Researcher: The target is an acyl-CoA thioesterase from Actinomycetota, or possibly one domain of it: MAFHYQFRPRYIDCDAQKVMHNANYLAYVDDAVDCFFRSRLGGFEEVGFDAMVKKATVEWQAPARMHDIVDCDVRISRWGNTSFDVEVVGTIHGEPCFTAFVVNVSTTPGAPVPTPVPEHVRAALSE

The starting minibinder has 91 residues: SSSSSRNRFEFEFDLEKLPANEDRATQMLKAFIAAAAQGELSEEQFRELAEVVRTGSLDDVLEAAEKFGLDVEAVIADRHEDFLRRRRRFR

Predicted starting complex, target first:
């Protein structure tokens, strides 16, 4: 089931033409993914889980402008043994704005060593 | 440059080369710094900075950006604080 996230580009996010700077999508994507993890798991420390980022991609279809409302759907798009991909799809009034992918690697807390995704984490993020 | 991949951009990390104990928040901050600086760098400078994001520490990224003459504190301060505020809201 997708997790819903929303942001509204602020003055500081945009250039003089009130178009959102491309780099600032990455900040909102990171926040969306963090909100998704917190919504499904609470704190990582509390559930004994940690993850690193292997890759982050943003693909744009149309620019966001100051005062737009950007609706994002966040979901797991792929499960591997030690990795999993989070997809963030942004729309404005139902029209495509951007698609982002964050490839995560499950690790032991405090140690950046890849480990299998714990079953309770996989179950919670798949809800 | 940023406009050469007009509708896409990507950061990949070499997890074997990253500093020990680096967390995902630091990884994303490094990528954000490079992305925010992209429009101010030559293609060659950006490729160099992106490689430092892929393998190095946050300090390495900051040093590389300053070597290229960027006002790193101005580029980072508003956006870095924004990252911190968002994470604090959901802790």
């Amino acid at each position: 089931m997708a997790f819903h996230y929303q942001f509204r580009p602020r003055y500081i996010d945009c250039d003089a033409q009130k178009v959102m700077h491309n780099a600032n999508y990455l900040a909102y994507v990171d926040d969306a993914v963090d909100c998704f993890f917190r919504s499904r798991l609470g704190g990582f420390e509390e559930v004994g889980f940690d993850a690193m980022v292997k890759k982050a991609t943003v693909e744009w279809q149309a620019p966001a402008r100051m005062h737009d409302i950007v609706d994002c759907d966040v979901r797991i798009s792929r499960w591997g043994n030690t990795s999993f991909d989070v997809e963030v799809v942004g729309t404005i009034h139902g029209e495509p704005c951007f698609t982002a992918f964050v490839v995560n690697v499950s690790t032991t807390p405090g140690a950046p060593v890849p480990t299998p995704v714990p079953e309770h984490v996989r179950a919670a993020l798949s809800e | 440059s940023s406009s050469s991949s007009r509708n896409r951009f990507e950061f990949e990390f070499d997890l074997e080369k990253l500093p020990a104990n680096e967390d995902r928040a630091t990884q994303m901050l490094k990528a954000f710094i490079a992305a925010a600086a992209q429009g101010e760098l030559s293609e060659e400078q950006f490729r160099e900075l992106a490689e430092v994001v892929r393998t190095g520490s946050l300090d390495d990224v900051l040093e590389a950006a300053e070597k290229f003459g960027l006002d790193v504190e101005a580029v980072i301060a508003d956006r870095h604080e924004d990252f911190l505020r968002r994470r604090r809201r959901f802790r």

How does it sit?

Modeller: All structures and binding outcomes here are computed, not measured. The binder lays a strand alongside a target strand, with backbone hydrogen bonds from its Asn7, Phe9, Phe11 and Phe13 to target Trp60, Val58, Ala56 and Lys54, respectively. Its first helix rests against target Ala23, Ala27, Met52 and Val53, while its last helix forms salt bridges with target Arg10 and Asp31.

Researcher: With Arg89→Asn/Arg91→Asp, does the binder become less sticky toward the target?

Modeller: No, it is predicted to be about as sticky. Position 89, in the last helix, trades a salt bridge with target Asp31 for contact with target Arg38, and the terminal Asp91 only grazes target Glu45. That bridge appears dispensable. The starting design remains the parent, on which mutations are made until something betters it.

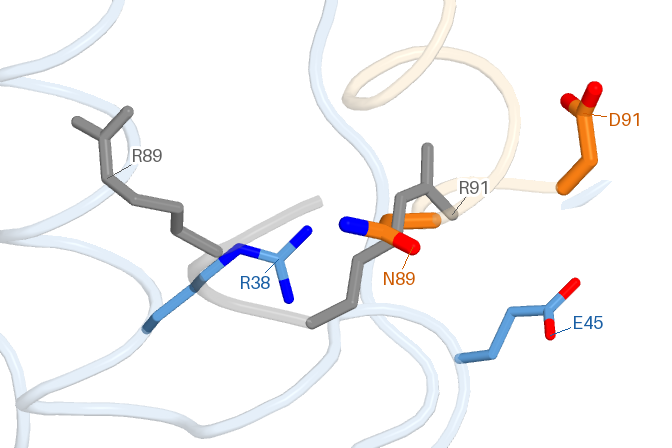
Arg89→Asn/Arg91→Asp near target Arg38 and Glu45, with old side chains gray, new ones orange and target residues blue. The close-ups each come from a single predicted structure, whose polar contacts are dashed; the text goes by what most predictions agree on, which may be fewer bonds.

Researcher: Does Arg6→Glu/Asn7→Asp, just before the strand, disrupt association?

Modeller: No, predicted association is essentially unaffected. Position 6 stays marginal, and Asp7 keeps the hydrogen bond to target Trp60. That bond uses the backbone, which probably explains the tolerance.

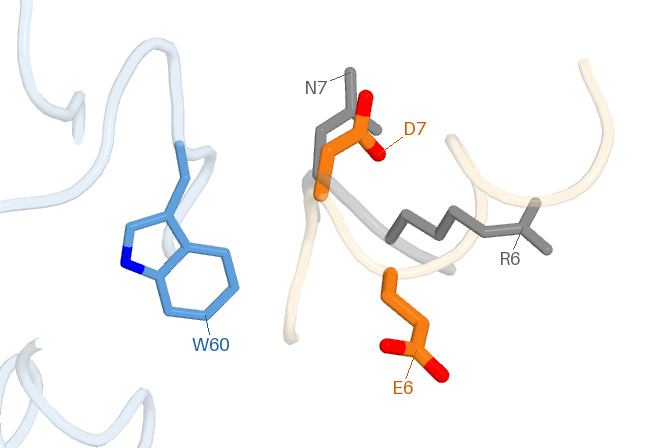
Arg6→Glu/Asn7→Asp beside target Trp60.

Researcher: Does Glu10→Asp/Arg91→Val strengthen or weaken the complex?

Modeller: Neither, in the prediction. The shorter acid on the strand leaves target Lys55 and hydrogen-bonds to target Thr57, apparently an even exchange. Position 91 has no lasting contact either way.

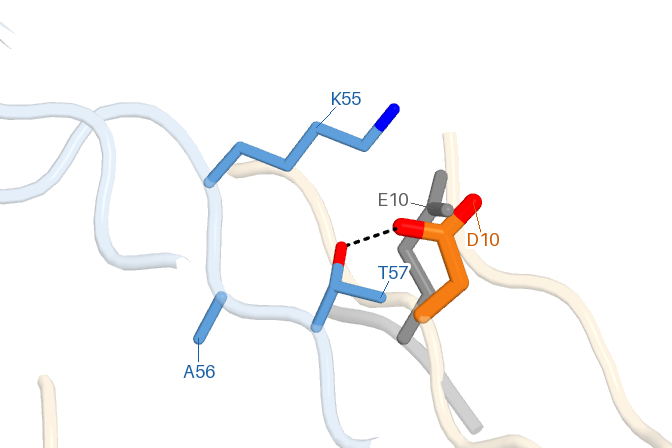
Glu10→Asp with target Lys55, Ala56 and Thr57.

Researcher: Is binding worse or better with Glu12→Pro/Phe83→Met/Arg86→Lys?

Modeller: Far worse as modelled, with no reliable placement of the binder. In the parent, Glu12 pairs with target Lys54, Phe83 lies against target Ala27 and Asp30, and Arg86 pairs with target Asp31. Proline lacks a backbone NH and may distort the strand, but the helix mutations could also contribute.

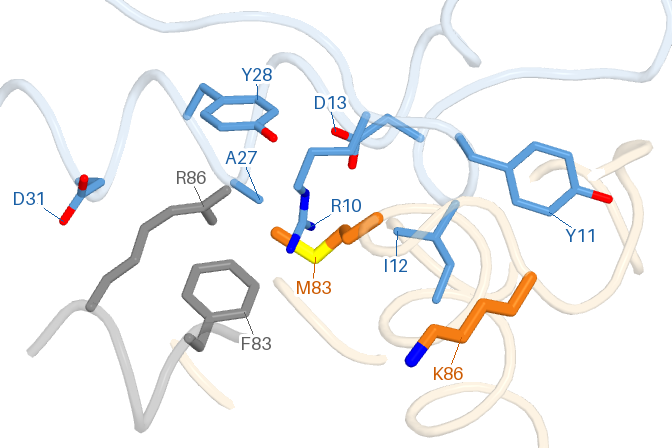
Phe83→Met and Arg86→Lys overlaid on the parent's pose, near target Arg10, Ala27 and Asp31.

Researcher: Does Arg24→Trp/Arg79→Thr make it less sticky?

Modeller: Yes, much less by prediction, and the pose is uncertain. Arg24, in the first helix, lies against target Phe44, Ala51 and Val53 and hydrogen-bonds to target Asn104. A rigid indole may be unable to reproduce that long reach and polar tip. Arg79 only brushes the target in this parent, making position 24 the likelier cause.

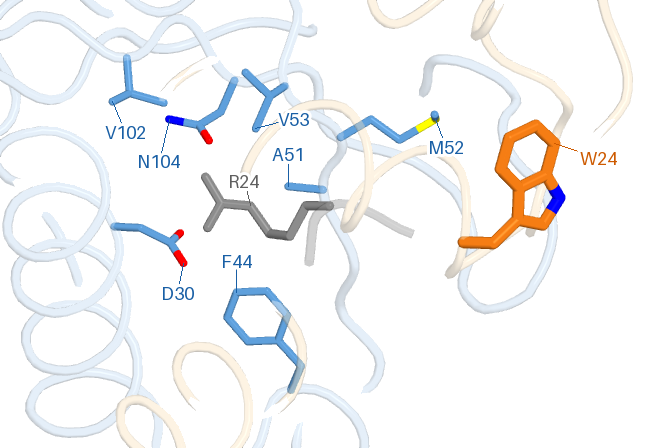
Arg24→Trp overlaid on the parent's pose, among target Phe44, Ala51, Val53 and Asn104.

Researcher: Is association disrupted by Asp82→Glu/Phe90→Arg in the last helix?

Modeller: No, the computed association barely changes. Position 82 loses its salt bridge to target Arg10 and sits near the like-charged target Asp31, while position 90 stays peripheral. These exposed charges seem to matter little.

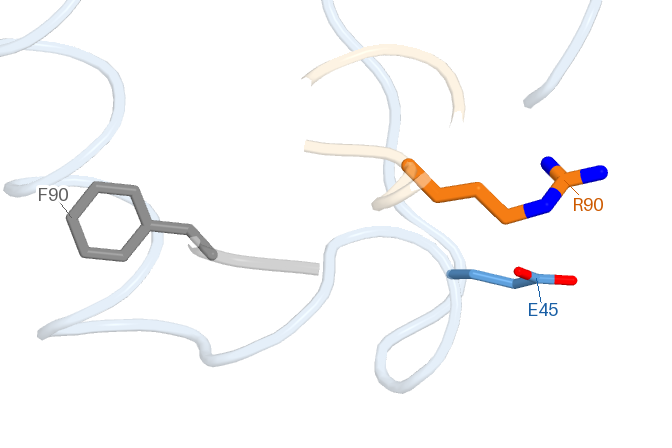
Phe90→Arg near target Glu45, with the old binder overlaid on the new pose.

Researcher: Is the complex stronger or weaker with Glu10→Asp/Leu15→Ile/Phe90→Thr?

Modeller: Much weaker, the model predicts. Leu15, in the loop after the strand, nestles against target Met52, Lys54 and Val105; isoleucine loses the Lys54 contact. Asp10 again bonds to target Thr57, which binder Arg8 now leaves, and Thr90 loses a faint contact. Since Asp10 and another replacement at 90 are tolerated elsewhere, I suspect isoleucine's branching near the backbone, though it isn't isolated.

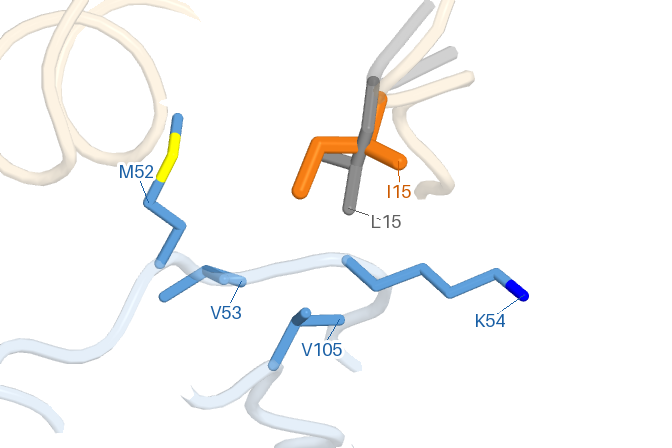
Leu15→Ile against target Met52, Val53, Lys54 and Val105.

Researcher: Does Ala35→Asn/Phe90→Met/Arg91→Tyr make binding worse or better?

Modeller: Neither; predicted binding is about level. Asn35, in the first helix, keeps the contact with target Ala23 and adds a hydrogen bond to its backbone, perhaps only repaying the cost of shedding water. Met90 skims the target and Tyr91 makes no stable contact.

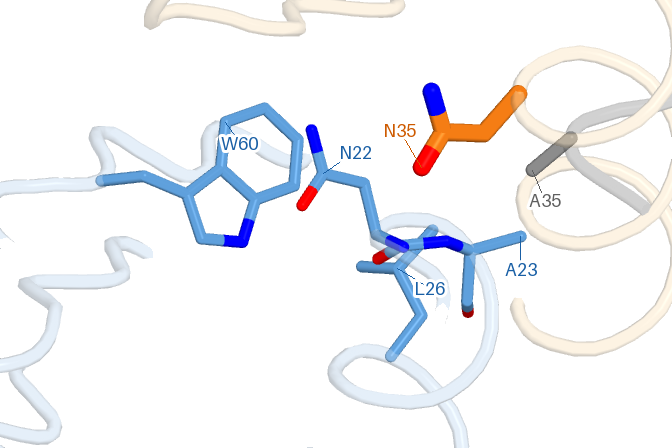
Ala35→Asn near target Asn22, Ala23, Leu26 and Trp60.

Researcher: With Glu12→Tyr/Arg86→Met, is the binder less sticky?

Modeller: No, it is expected to stick about equally. Salt bridges to target Lys54 and Asp31 go, and the binder's loop loses some contact with Lys54. However, Tyr12 still lies against target Lys55, and Met86 against target Tyr28 and Asp31. Packing may substitute for charge here.

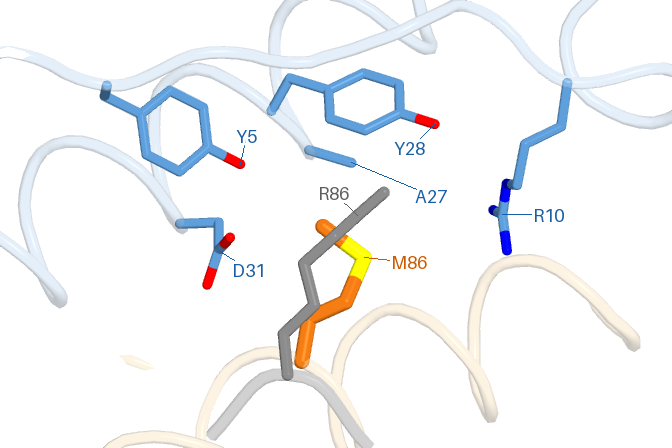
Arg86→Met near target Arg10, Tyr28 and Asp31.

Researcher: Does Phe32→Met/Ile76→Leu disrupt association?

Modeller: No, it promotes the predicted association, and this design becomes the parent. Position 32, in the first helix, shifts from target Ala23 and Ala27 to Leu26 and Ala27. Flexible methionine may fit this nonpolar patch better than a ring. Position 76 has no lasting target contact but could affect the binder's own packing, so the credit stays with the pair.

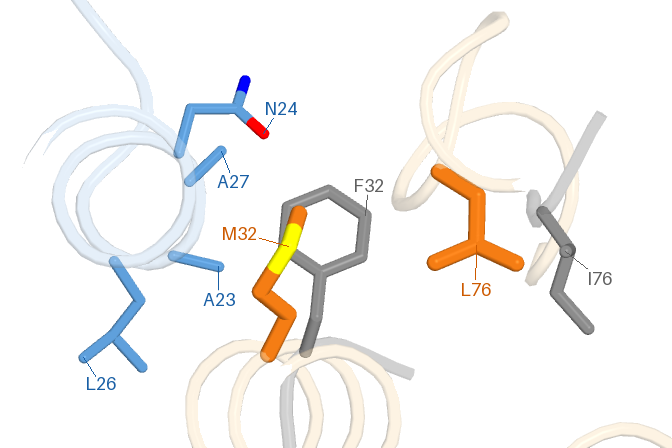
Phe32→Met/Ile76→Leu with target Ala23, Asn24, Leu26 and Ala27.

Researcher: Does Phe9→Gly/Gln27→His/Phe83→Tyr strengthen or weaken the complex?

Modeller: It weakens the modelled complex greatly, leaving no trustworthy pose. In the parent, Phe9 covers target Leu26 and Trp60, Gln27 hydrogen-bonds to the backbone of target Val53, and Phe83 touches target Ala27. Glycine removes a hydrophobic anchor and loosens the strand, a plausible cause, but any of these mutations could matter.

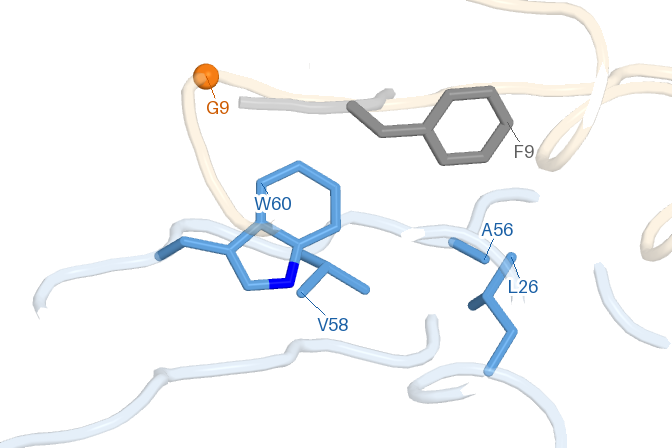
Phe9→Gly overlaid on the parent's pose, near target Leu26, Val58 and Trp60.

Researcher: Is binding worse or better with Arg8→Asn/Arg87→Val?

Modeller: Worse, by prediction. Arg8 only lightly touches the target strand in this parent, whereas Asn8 rests on target Glu59, and Val87 newly grazes target Asp30 and Asp34. Elsewhere, binder Arg79 and Arg86 lose salt bridges while Glu10 gains one. Removing positive charge near target acids may hurt, but the contacts give no clear explanation.

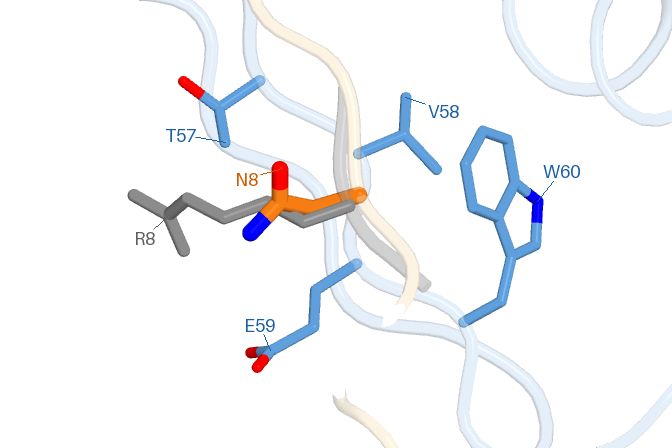
Arg8→Asn beside target Thr57, Val58, Glu59 and Trp60.

Researcher: Does Arg87→Lys/Arg91→Ile reduce stickiness?

Modeller: No, computed stickiness is much the same. Position 87 stays positive and without a stable contact. Ile91 gives up the salt bridge this parent makes to target Asp50, probably a small loss at a mobile chain end.

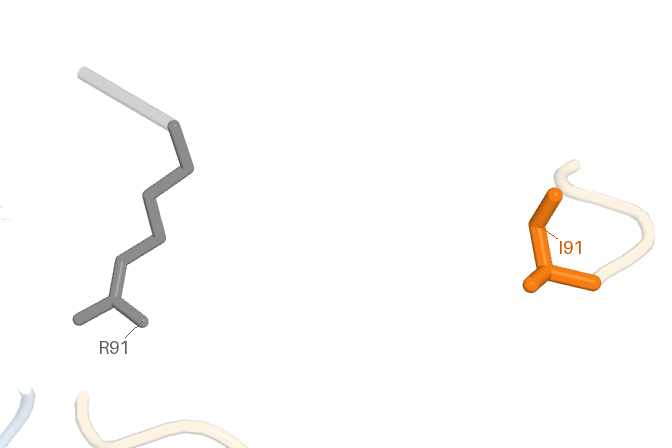
Arg91→Ile, with the old binder overlaid on the new pose and no target residue close enough to draw.

Researcher: Does Ser3→Pro/Arg91→Gln disrupt association?

Modeller: No, association is predicted to hold steady. Position 3 lies in the opening tail, with no lasting contact before or after, and the bridge to target Asp50 again goes without evident cost.

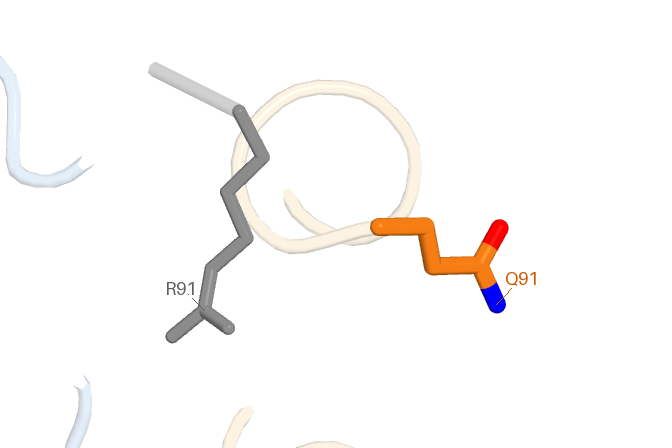
Arg91→Gln, with the old binder overlaid on the new pose and no target residue within drawing range.

Researcher: Does Leu18→Gln/Arg79→Asn strengthen the complex or weaken it?

Modeller: Neither, as modelled. Loop position 18 still just brushes target Met52. Asn79 abandons arginine's salt bridge to target Asp13 and hydrogen bond to target Asn24, but also escapes the like charge of target Arg10. New bonds from binder Ala77 to target Asn24 and binder Arg87 to target Asp31 may compensate.

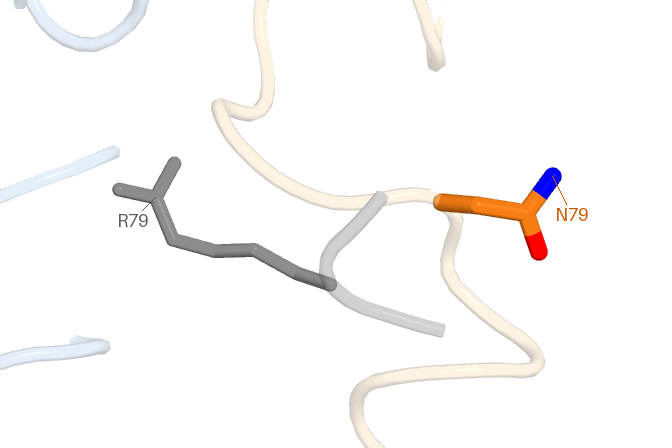
Arg79→Asn, with the old binder overlaid on the new pose and no target residue near enough to show.

Researcher: Is binding worse or better with Glu10→Pro/Leu18→Ile?

Modeller: Far worse in the prediction, and the pose shifts. Position 10 moves from target Lys55 to Glu59, and binder Phe11 takes over Phe9's backbone pairing with target Val58. The strand has slipped out of register, plausibly because of proline, even though Ile18 now packs against target Met52 and Val105.

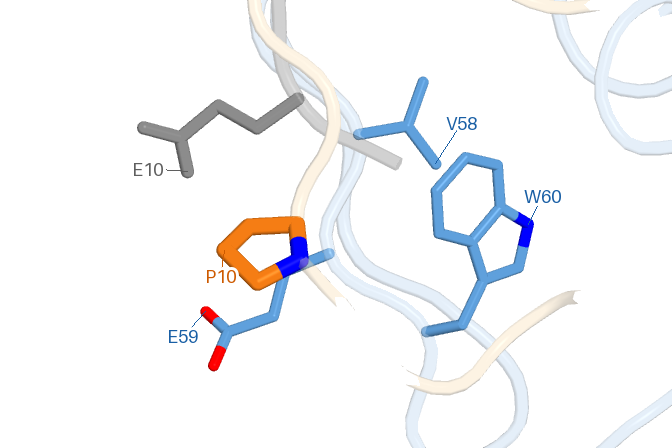
Glu10→Pro near target Val58, Glu59 and Trp60, with the old binder overlaid on the new pose.

Researcher: With Phe9→His/Arg79→Tyr, does the binder become less sticky?

Modeller: Yes, far less in the model. The strand slips here too: His9 pairs with the backbone of target Trp60 instead of Val58, and binder Phe11 takes its place against target Leu26. Tyr79 loses arginine's bonds and merely grazes target Ile12. As Asn79 is tolerated, I suspect the more polar ring at 9, though tyrosine's bulk may contribute.

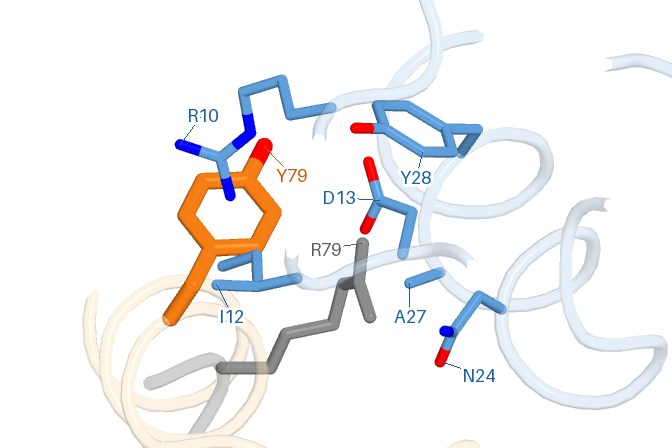
Arg79→Tyr near target Arg10, Ile12, Asp13 and Asn24.

Researcher: Does Phe11→Leu/Gly39→Gln/Ala74→Glu disrupt association?

Modeller: No, predicted association improves, making this the new parent. Leu11 keeps the backbone bond to target Ala56. Where glycine made no lasting contact, Gln39 reaches from the first helix to pack against target Asn22 and hydrogen-bond to its backbone. Glu74 newly brushes target His21. Glutamine's reach and better helix propensity could explain the gain, despite lost salt bridges from binder Arg86 and Arg91, but no mutation is tested alone.

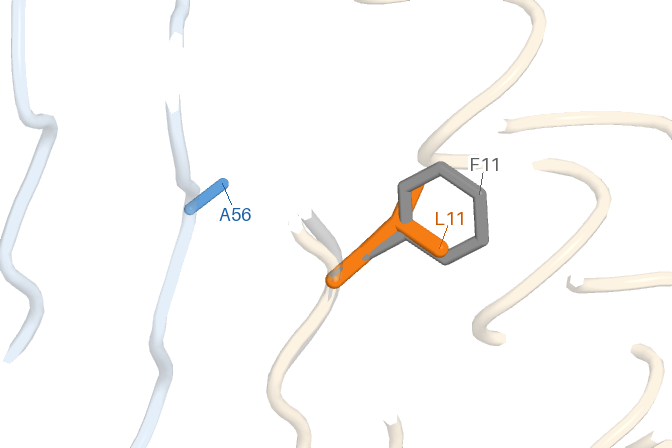
Phe11→Leu beside target Ala56.

Researcher: Does Ala35→Ile/Leu62→Val strengthen or weaken the complex?

Modeller: Neither is predicted. Ile35 extends beyond target Ala23 to Asn22, Leu26 and Trp60, but binder Phe9 loses contact with Leu26 and Gln39 loses its hydrogen bond. The added bulk seems to displace its neighbours' contacts. Position 62 stays off the interface.

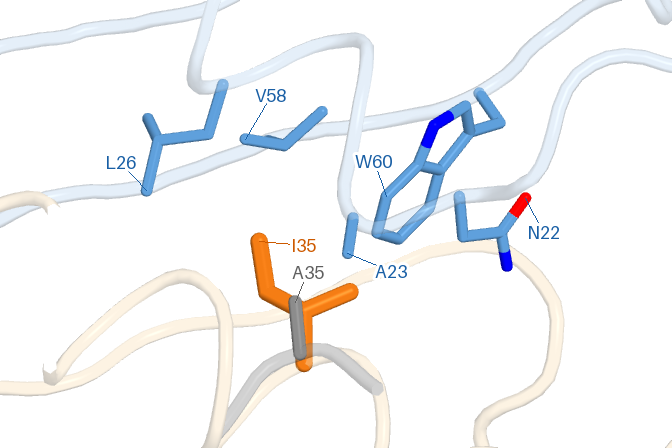
Ala35→Ile among target Asn22, Ala23, Leu26 and Trp60.

Researcher: Which design comes out best overall?

Modeller: The one carrying Phe11→Leu/Phe32→Met/Gly39→Gln/Ala74→Glu/Ile76→Leu, with a confidently modelled interface and better predicted binding than the start: SSSSSRNRFELEFDLEKLPANEDRATQMLKAMIAAAAQQELSEEQFRELAEVVRTGSLDDVLEAAEKFGLDVEEVLADRHEDFLRRRRRFR

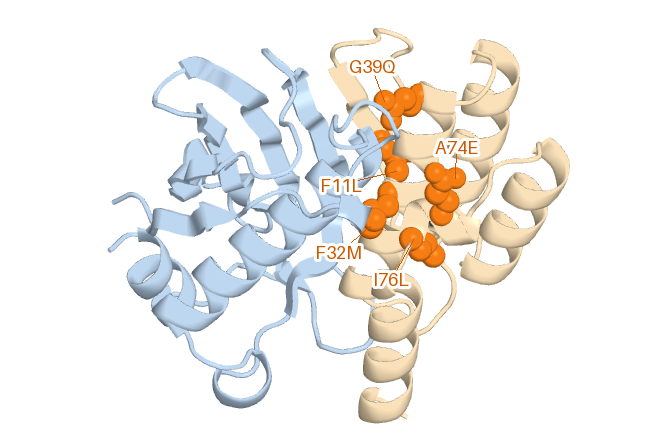
The final complex, with the target pale blue, the binder pale orange and side chains that differ from the start as orange spheres.

Researcher: What does this target want from a binder?

Modeller: The predictions favor a strand paired in register with target Lys54 through Trp60, with hydrophobic Phe9 covering target Leu26 and Trp60, and Leu15 against target Lys54 and Val105. From the first helix, they favor long polar side chains, Arg24 and Gln27, bonding to target Asn104 and Val53, flexible Met32 over target Ala23 and Ala27, and Gln39 reaching target Asn22. These preferences are inferred from combined mutations.

They argue against proline at binder positions 10 or 12, glycine or histidine at 9, isoleucine at 15 and tryptophan at 24, and more tentatively against losing Arg8 and Arg87 together. Extra bulk at 35 brings no predicted gain, while the chain ends and several salt bridges on the last helix appear free to vary.